The starting design is a 122-residue nanobody set against a nucleotidyltransferase domain-containing protein from Chloroflexota, or possibly one domain of it. Its framework and CDR2 rest on a target helix, while CDR3 reaches over neighbouring strands and loops rich in acidic residues. The structures and every effect on binding described here come from a computational model of the interface, not from measurement.

Target: MNTVAHSMEEGHTADEFAPYIAGLVRRERARRRRMRQRATQALEAARAAADLLRRRYGATRVRLFGSVLHPERFHERSDVDLAVEGLAPQDYLSAWATVNGSGAEFEIDLVDPRDCSPYIWEAVEREGVEI

Starting nanobody: QVQLVETGGGLVQAGGSLRLSCAASGNDFSLLILGWYRQAPGKQRELVAAIDTTGDTAYADSVQGRFTISRDNAKNAVYLQMNSLTPEDTAVYFCNARWRKYLYPNEEGSYWGQGTQVTVSS

Residues are numbered sequentially along each chain, with no antibody numbering scheme. On the helix, binder Leu47, Ala50, Asp52 and Ala58 together cover target Leu93, Ser94, Trp96 and Ala97. In CDR3, Arg98, Arg100 and Lys101 pair with target carboxylates, Lys101 engaging Asp79, Asp81 and Asp109, while Tyr102 sits in a largely hydrophobic pocket. Each candidate swaps binder residues in the incumbent, the best design so far, and is judged against it.

The first candidate carries I51L, at a CDR2 isoleucine that only grazes target Leu93. Predicted affinity is essentially unchanged, and the starting design remains the incumbent. Leucine makes the same glancing contact, as might be expected of an isomer at the edge of the interface.

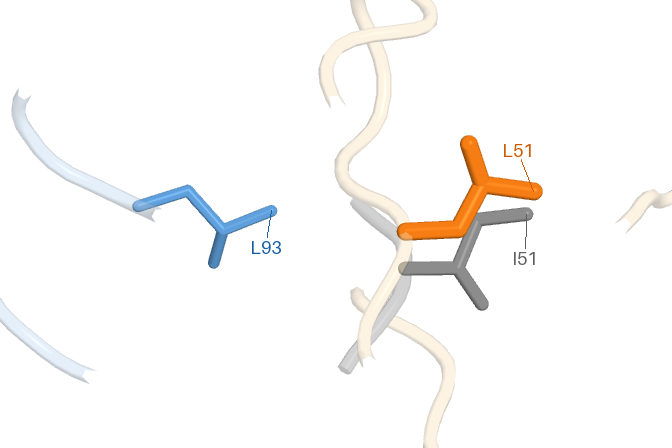
I51L beside target Leu93, with the old side chain in gray, the new one in orange and the target in blue. In every panel, a dashed line is a polar contact in that particular model; the text goes by what most predictions agree on, which may be fewer bonds.

In D52T+R98Y+L103M, the swaps replace Asp52, which lies against target Leu93, Arg98, which forms salt bridges with target Glu107 and Asp109, and Leu103, which rests on target Asp115 and Cys116. Predicted affinity falls sharply, and the model finds no reliable placement for the nanobody. Losing a positive charge beside acidic residues is a plausible cause, though the swaps cannot be separated.

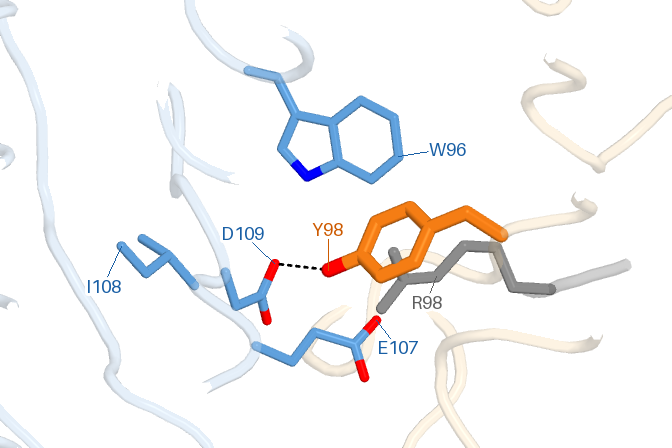
R98Y with target Trp96, Glu107, Ile108 and Asp109.

D52Y+D56S+Y59K is confined to CDR2, where Asp52 leans on target Leu93, Asp56 brushes the same residue and Tyr59 skims target Ala97. The result is a large fall in predicted affinity, with no dependable docking. A tyrosine at 52 may be too bulky so near the helix, but there are no contacts from which to confirm this.

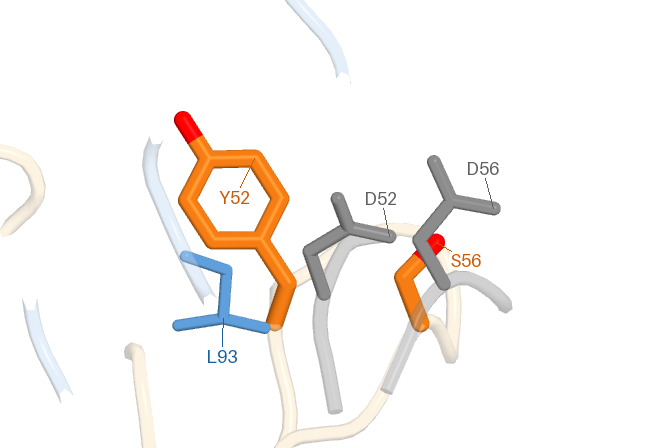
D52Y and D56S with target Leu93.

T53S+E108D+S110A alters Thr53 in CDR2 and Glu108 and Ser110 in CDR3, none of which touches the target consistently. Predicted affinity holds about level, and the swaps are not kept. The replacements also stay clear of the target, so these conservative changes probably have little to disturb.

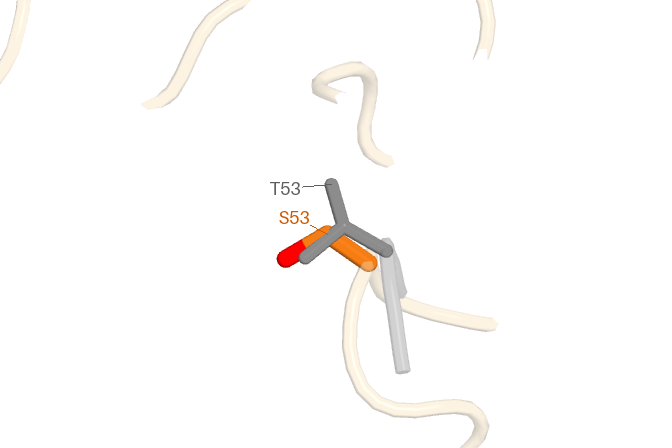
T53S, with no target residue near enough to be drawn.

Y102H changes the residue in the pocket. Tyr102 packs against target Phe65, Asp109, Val111, Cys116 and Ile120, hydrogen-bonds to Asp81, and pairs backbone to backbone with Ser117. Predicted affinity stays about where it was, as does the incumbent. Histidine retains Val111, Cys116, Ile120 and the Ser117 pairing, and hydrogen-bonds to the backbone of Asp115. A smaller ring apparently fills enough of the pocket.

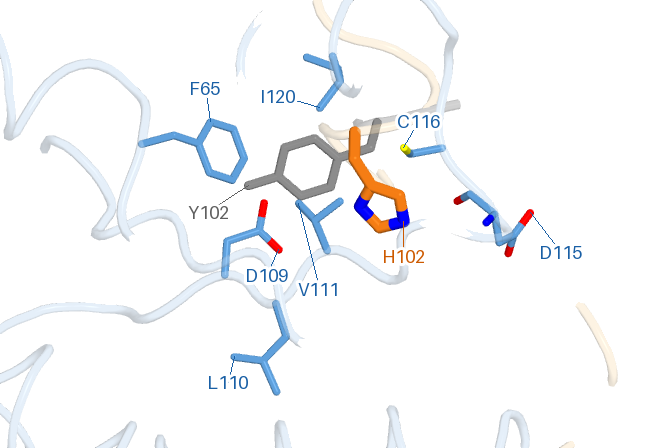
Y102H among target Phe65, Asp109, Leu110, Val111, Asp115, Cys116 and Ile120.

The candidate Y59H+R98L+R100D replaces Tyr59, lightly touching target Ala97, along with Arg98, paired with target Glu107 and Asp109, and Arg100, paired with target Asp115. Predicted affinity falls steeply, and no trustworthy complex emerges. CDR3 has exchanged two positive charges for a negative one, which likely makes it a poor match for this acidic surface.

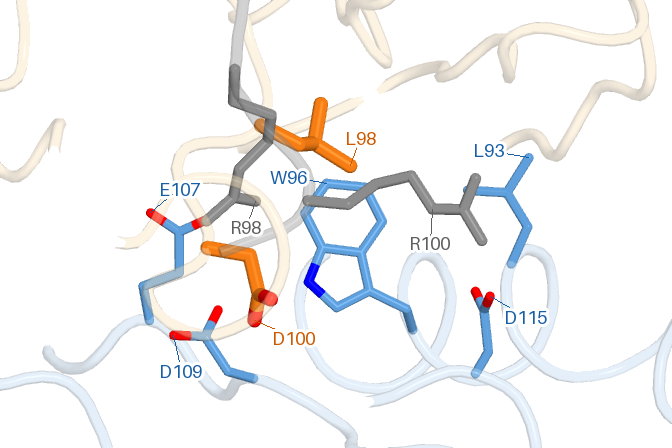
R100D and R98L, laid onto the earlier design's pose, with target Leu93, Trp96, Glu107, Asp109 and Asp115.

D52T+R98E+L103A returns to Asp52 on target Leu93, Arg98 on target Glu107 and Asp109, and Leu103 on target Asp115 and Cys116. The fall in predicted affinity is large, and the nanobody's position becomes uncertain. Glutamate at 98 would be expected to repel the carboxylates that arginine attracted, although the accompanying swaps may contribute.

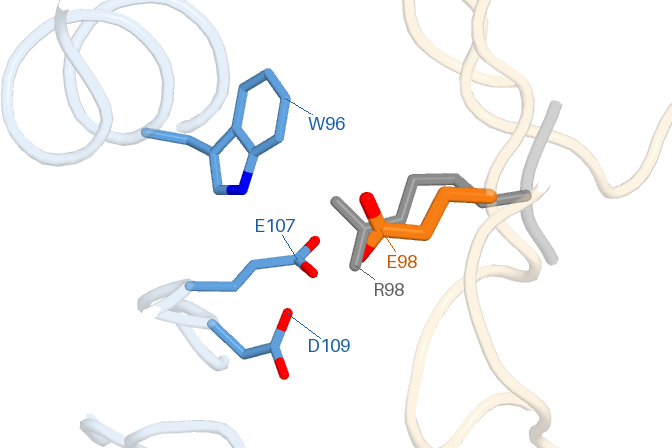
R98E with target Trp96, Glu107 and Asp109.

R100L+S110A combines a swap of Arg100, the salt-bridge partner of target Asp115, with one of Ser110, which has no regular contact. Predicted affinity falls a long way, and the model cannot settle on a pose. Because S110A was tolerated earlier, suspicion rests on Leu100, whose hydrocarbon side chain may be ill suited to a polar site beside an aspartate.

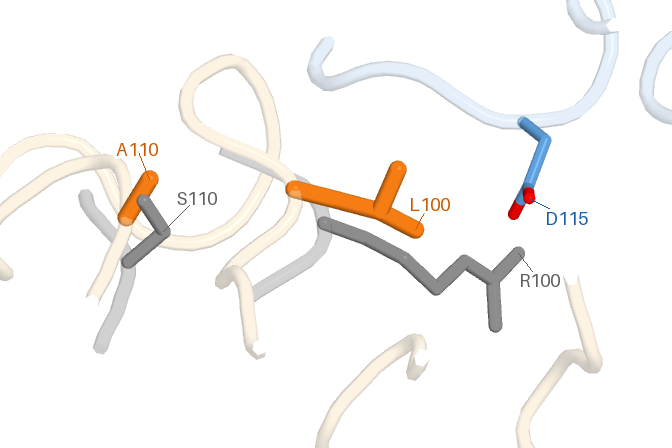
R100L and S110A with target Asp115.

R100H acts alone on the same arginine and its salt bridge to target Asp115. There is no appreciable change in predicted affinity, so the starting design stays. Histidine hydrogen-bonds to Asp115, and binder Tyr102 gains packing against target Leu110. The salt bridge thus seems dispensable when a polar residue takes the arginine's place.

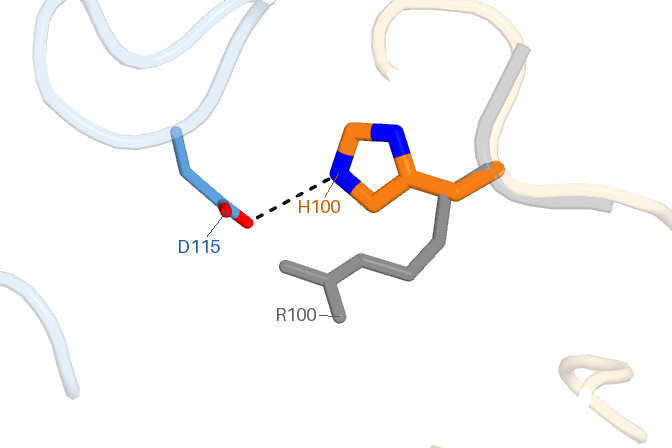
R100H with target Asp115.

R98K+Y102H+L103K reworks CDR3 at Arg98, bridged to target Glu107 and Asp109, at Tyr102 in the pocket, and at Leu103, lying on target Asp115 and Cys116. Predicted affinity rises, and this candidate becomes the incumbent. Lys98 keeps the Glu107 bridge, His102 packs against target Phe65, Asp81, Val111 and Ile120 while holding the Ser117 backbone pairing, and Lys103 forms a new salt bridge with Asp115. Elsewhere, binder Asp56 settles against target Gln90, and binder Asp61 loses a salt bridge to target Arg56. Y102H was neutral alone, so the added charge at 103 is an attractive explanation, but it is never tested by itself.

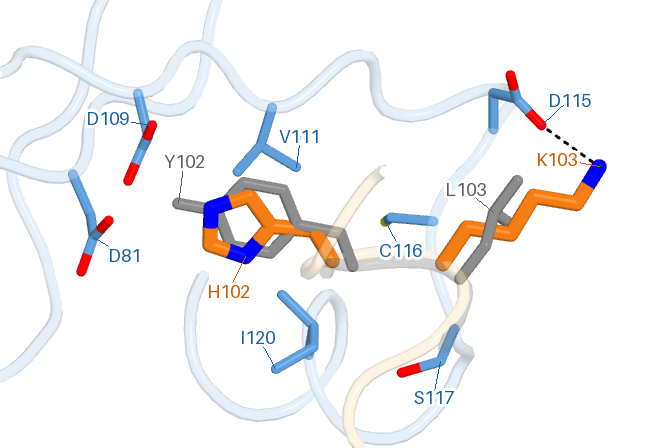
Y102H and L103K with target Asp81, Asp109, Val111, Asp115, Cys116, Ser117 and Ile120.

On this background, H102N+P105K replaces the pocket histidine and Pro105, which just reaches target Ser117. Predicted affinity falls heavily, leaving no credible binding pose. Asparagine has no ring to lay against target Phe65, Val111 and Ile120, and removing proline may loosen the loop; either could be responsible.

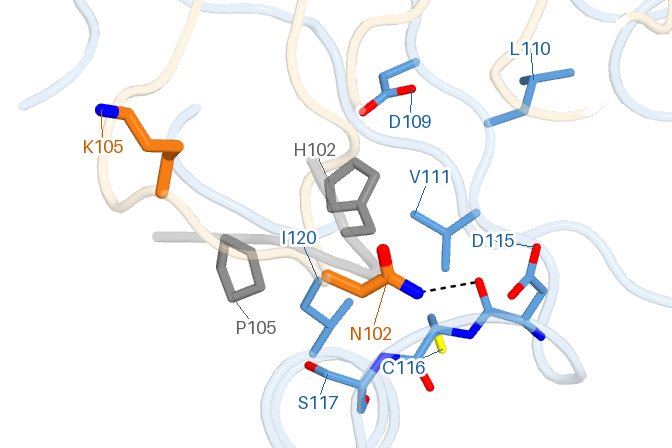
H102N and P105K with target Asp109, Leu110, Val111, Asp115, Cys116, Ser117 and Ile120.

D56N changes the CDR2 aspartate that now rests against target Gln90. With this single swap predicted affinity rises, and it is carried forward. Asn56 packs against the same glutamine, so the contacts do not explain the gain. A neutral amide may be easier to shield from water than a carboxylate, or less repelled by the target's acidic residues.

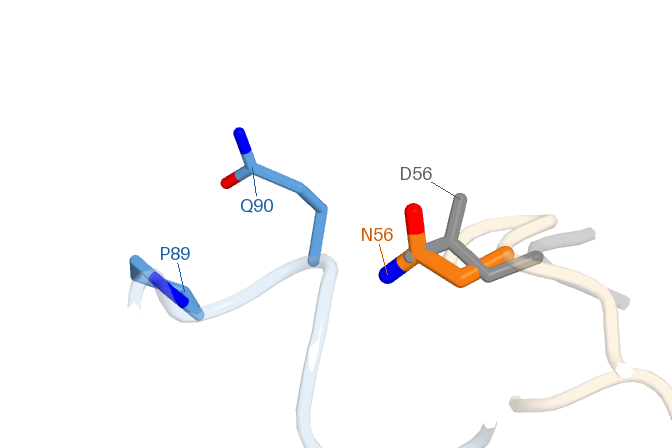
D56N with target Pro89 and Gln90.

I51K+D52L alters two neighbours facing target Leu93, which Ile51 grazes and Asp52 packs against. A large fall in predicted affinity follows, and the model no longer places the nanobody with confidence. Position 51 usually points into a nanobody's core, where lysine could unsettle CDR2, and Leu52 may not fit as the shorter aspartate does.

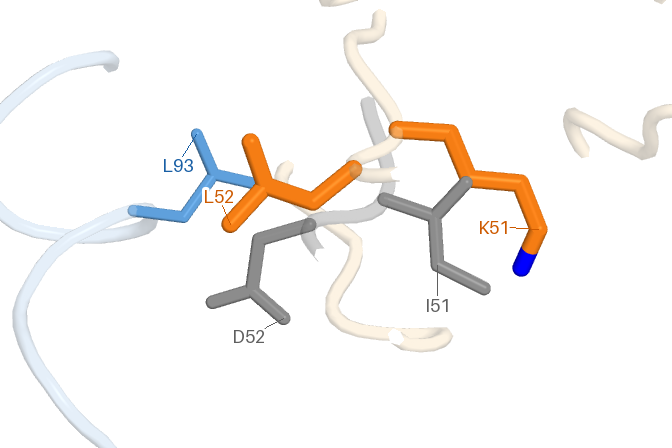
D52L and I51K with target Leu93.

T53S+R100N replaces Thr53, which makes no lasting contact, and Arg100, still bridged to target Asp115. Predicted affinity rises, and both swaps enter the incumbent. Neither new residue touches the target steadily, and binder Lys101 loses its packing against target Asp109 while keeping the salt bridge, so the contacts offer no clear reason. With Lys103 already serving Asp115, a small polar residue at 100 may simply suffice.

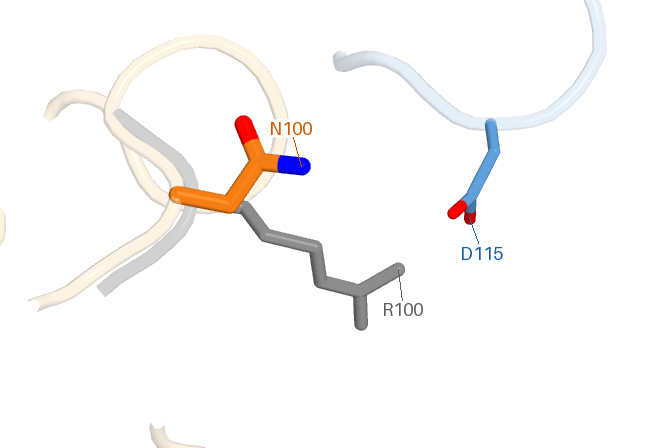
R100N with target Asp115.

L32K changes a CDR1 leucine that has no consistent contact with the target. Predicted affinity falls, and the swap is dropped. Lysine makes no steady contact either, so any effect is presumably indirect, perhaps through the way Leu32 supports the binder's loops. Extra positive charge is evidently not favoured everywhere.

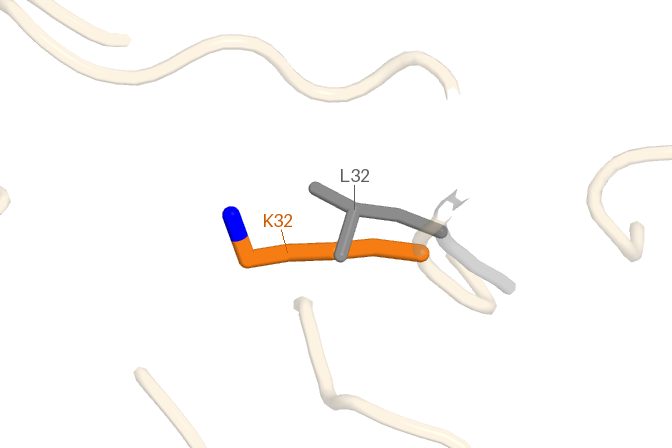
L32K, with no target residue near enough to be drawn.

A50I+D52N+H102S replaces Ala50 and Asp52, both against target Leu93, and His102, which by now also hydrogen-bonds to target Asp81. Predicted affinity falls, and the pose shifts. Ile50 reaches target Trp96 as well as Leu93, and Asn52 stays on Leu93. Binder Ile33 and Tyr37 pick up target Trp96 and Glu107, respectively, while Asn56 leaves Gln90. Ser102 keeps the Ser117 backbone pairing but packs only on Cys116, suggesting that the gains along the helix do not repay a mostly vacated pocket.

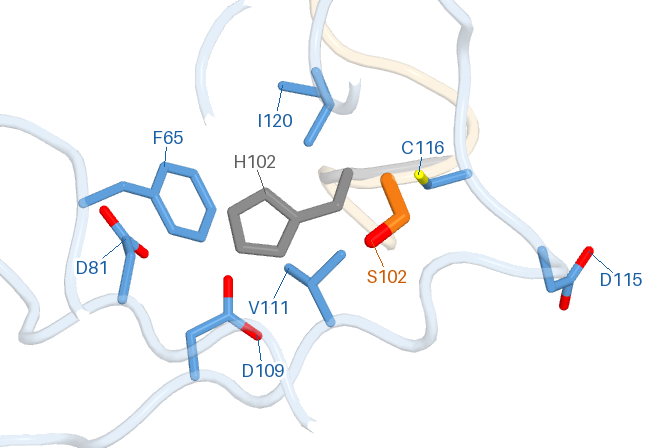
H102S with target Phe65, Asp81, Asp109, Val111, Asp115, Cys116 and Ile120.

I51P+D52N+A58E changes Ile51 and Asp52, in light and close contact with target Leu93 respectively, and Ala58, which sits against target Leu93 and Ser94. Here predicted affinity falls, and the nanobody adopts a different pose. Pro51 and Asn52 merely brush Leu93, and Glu58 only skirts Gln90 and Leu93. Proline may distort the CDR2 backbone, and glutamate may be too long and charged for the space that alanine occupied.

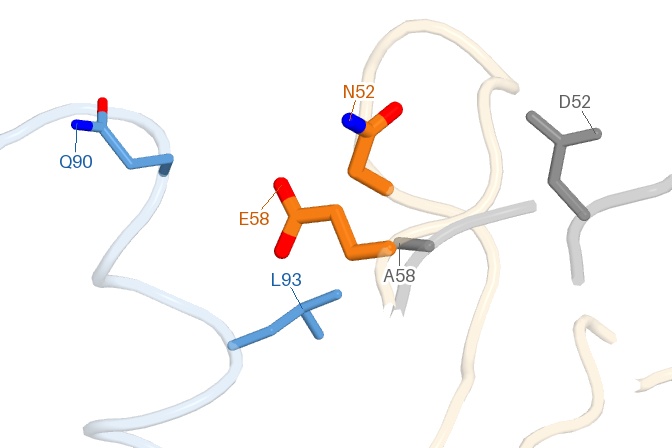
A58E and D52N with target Gln90 and Leu93, the old binder laid onto the new pose.

I33F+D52K+H102Y replaces Ile33 of CDR1, which skims target Leu93, Asp52, which presses on it, and His102 in the pocket. Predicted affinity falls sharply as the pose shifts. Phe33 packs against target Leu93 and Trp96, Lys52 stays on Leu93, and binder Tyr37, Gln44 and Leu47 find new contacts. However, binder Ala50, Asn56 and Ala58 lose target Leu93, Gln90 and Ser94, respectively, and Tyr102 packs only on Ile120. Since tyrosine fitted the pocket in the starting design, the larger residues at 33 and 52 are the likelier cause of the displacement.

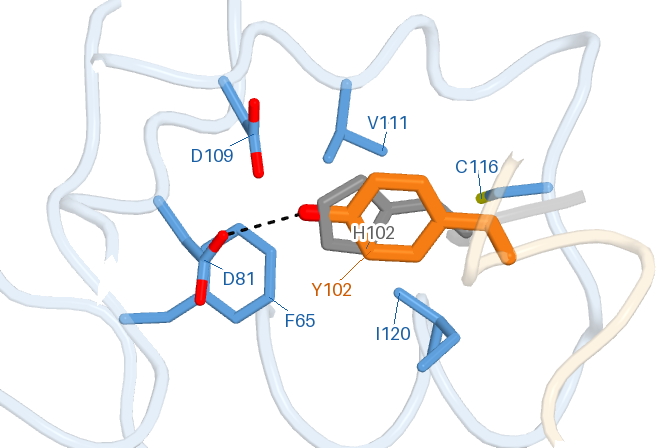
H102Y with target Phe65, Asp81, Asp109, Val111, Cys116 and Ile120.

The best design overall therefore carries T53S+D56N+R98K+R100N+Y102H+L103K. Its predicted affinity is far above that of the start, and its interface is modelled with confidence.

Final nanobody: QVQLVETGGGLVQAGGSLRLSCAASGNDFSLLILGWYRQAPGKQRELVAAIDSTGNTAYADSVQGRFTISRDNAKNAVYLQMNSLTPEDTAVYFCNAKWNKHKYPNEEGSYWGQGTQVTVSS

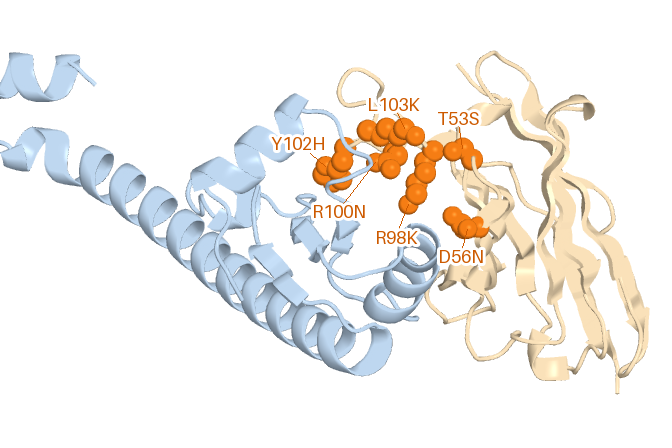
The final complex, with the target in pale blue, the binder in pale orange and the side chains that differ from the start as orange spheres.

Against this target, the predictions favour a CDR3 with positive charges placed opposite particular carboxylates: Lys98 at target Glu107, Lys101 at Asp79, Asp81 and Asp109, and Lys103 at Asp115. Position 102 appears to need a ring, histidine or tyrosine, in the pocket of target Phe65, Val111 and Ile120, with its backbone paired to Ser117 and binder Pro105 alongside. Position 100 accepts polar residues and need not be charged. On the helix, the favoured arrangement has Leu47 against target Trp96 and Ala97, compact Ala50, Asp52 and Ala58 around Leu93, and a neutral Asn56 at Gln90.

The predictions disfavour lysine at 32 and, with less certainty because the swaps came in combination, loss of the charge at 98, leucine or aspartate at 100, a small ringless residue at 102, and added bulk facing the helix. Every candidate that replaces Asp52 has lower predicted affinity, so it is best retained, although no swap there is tested alone.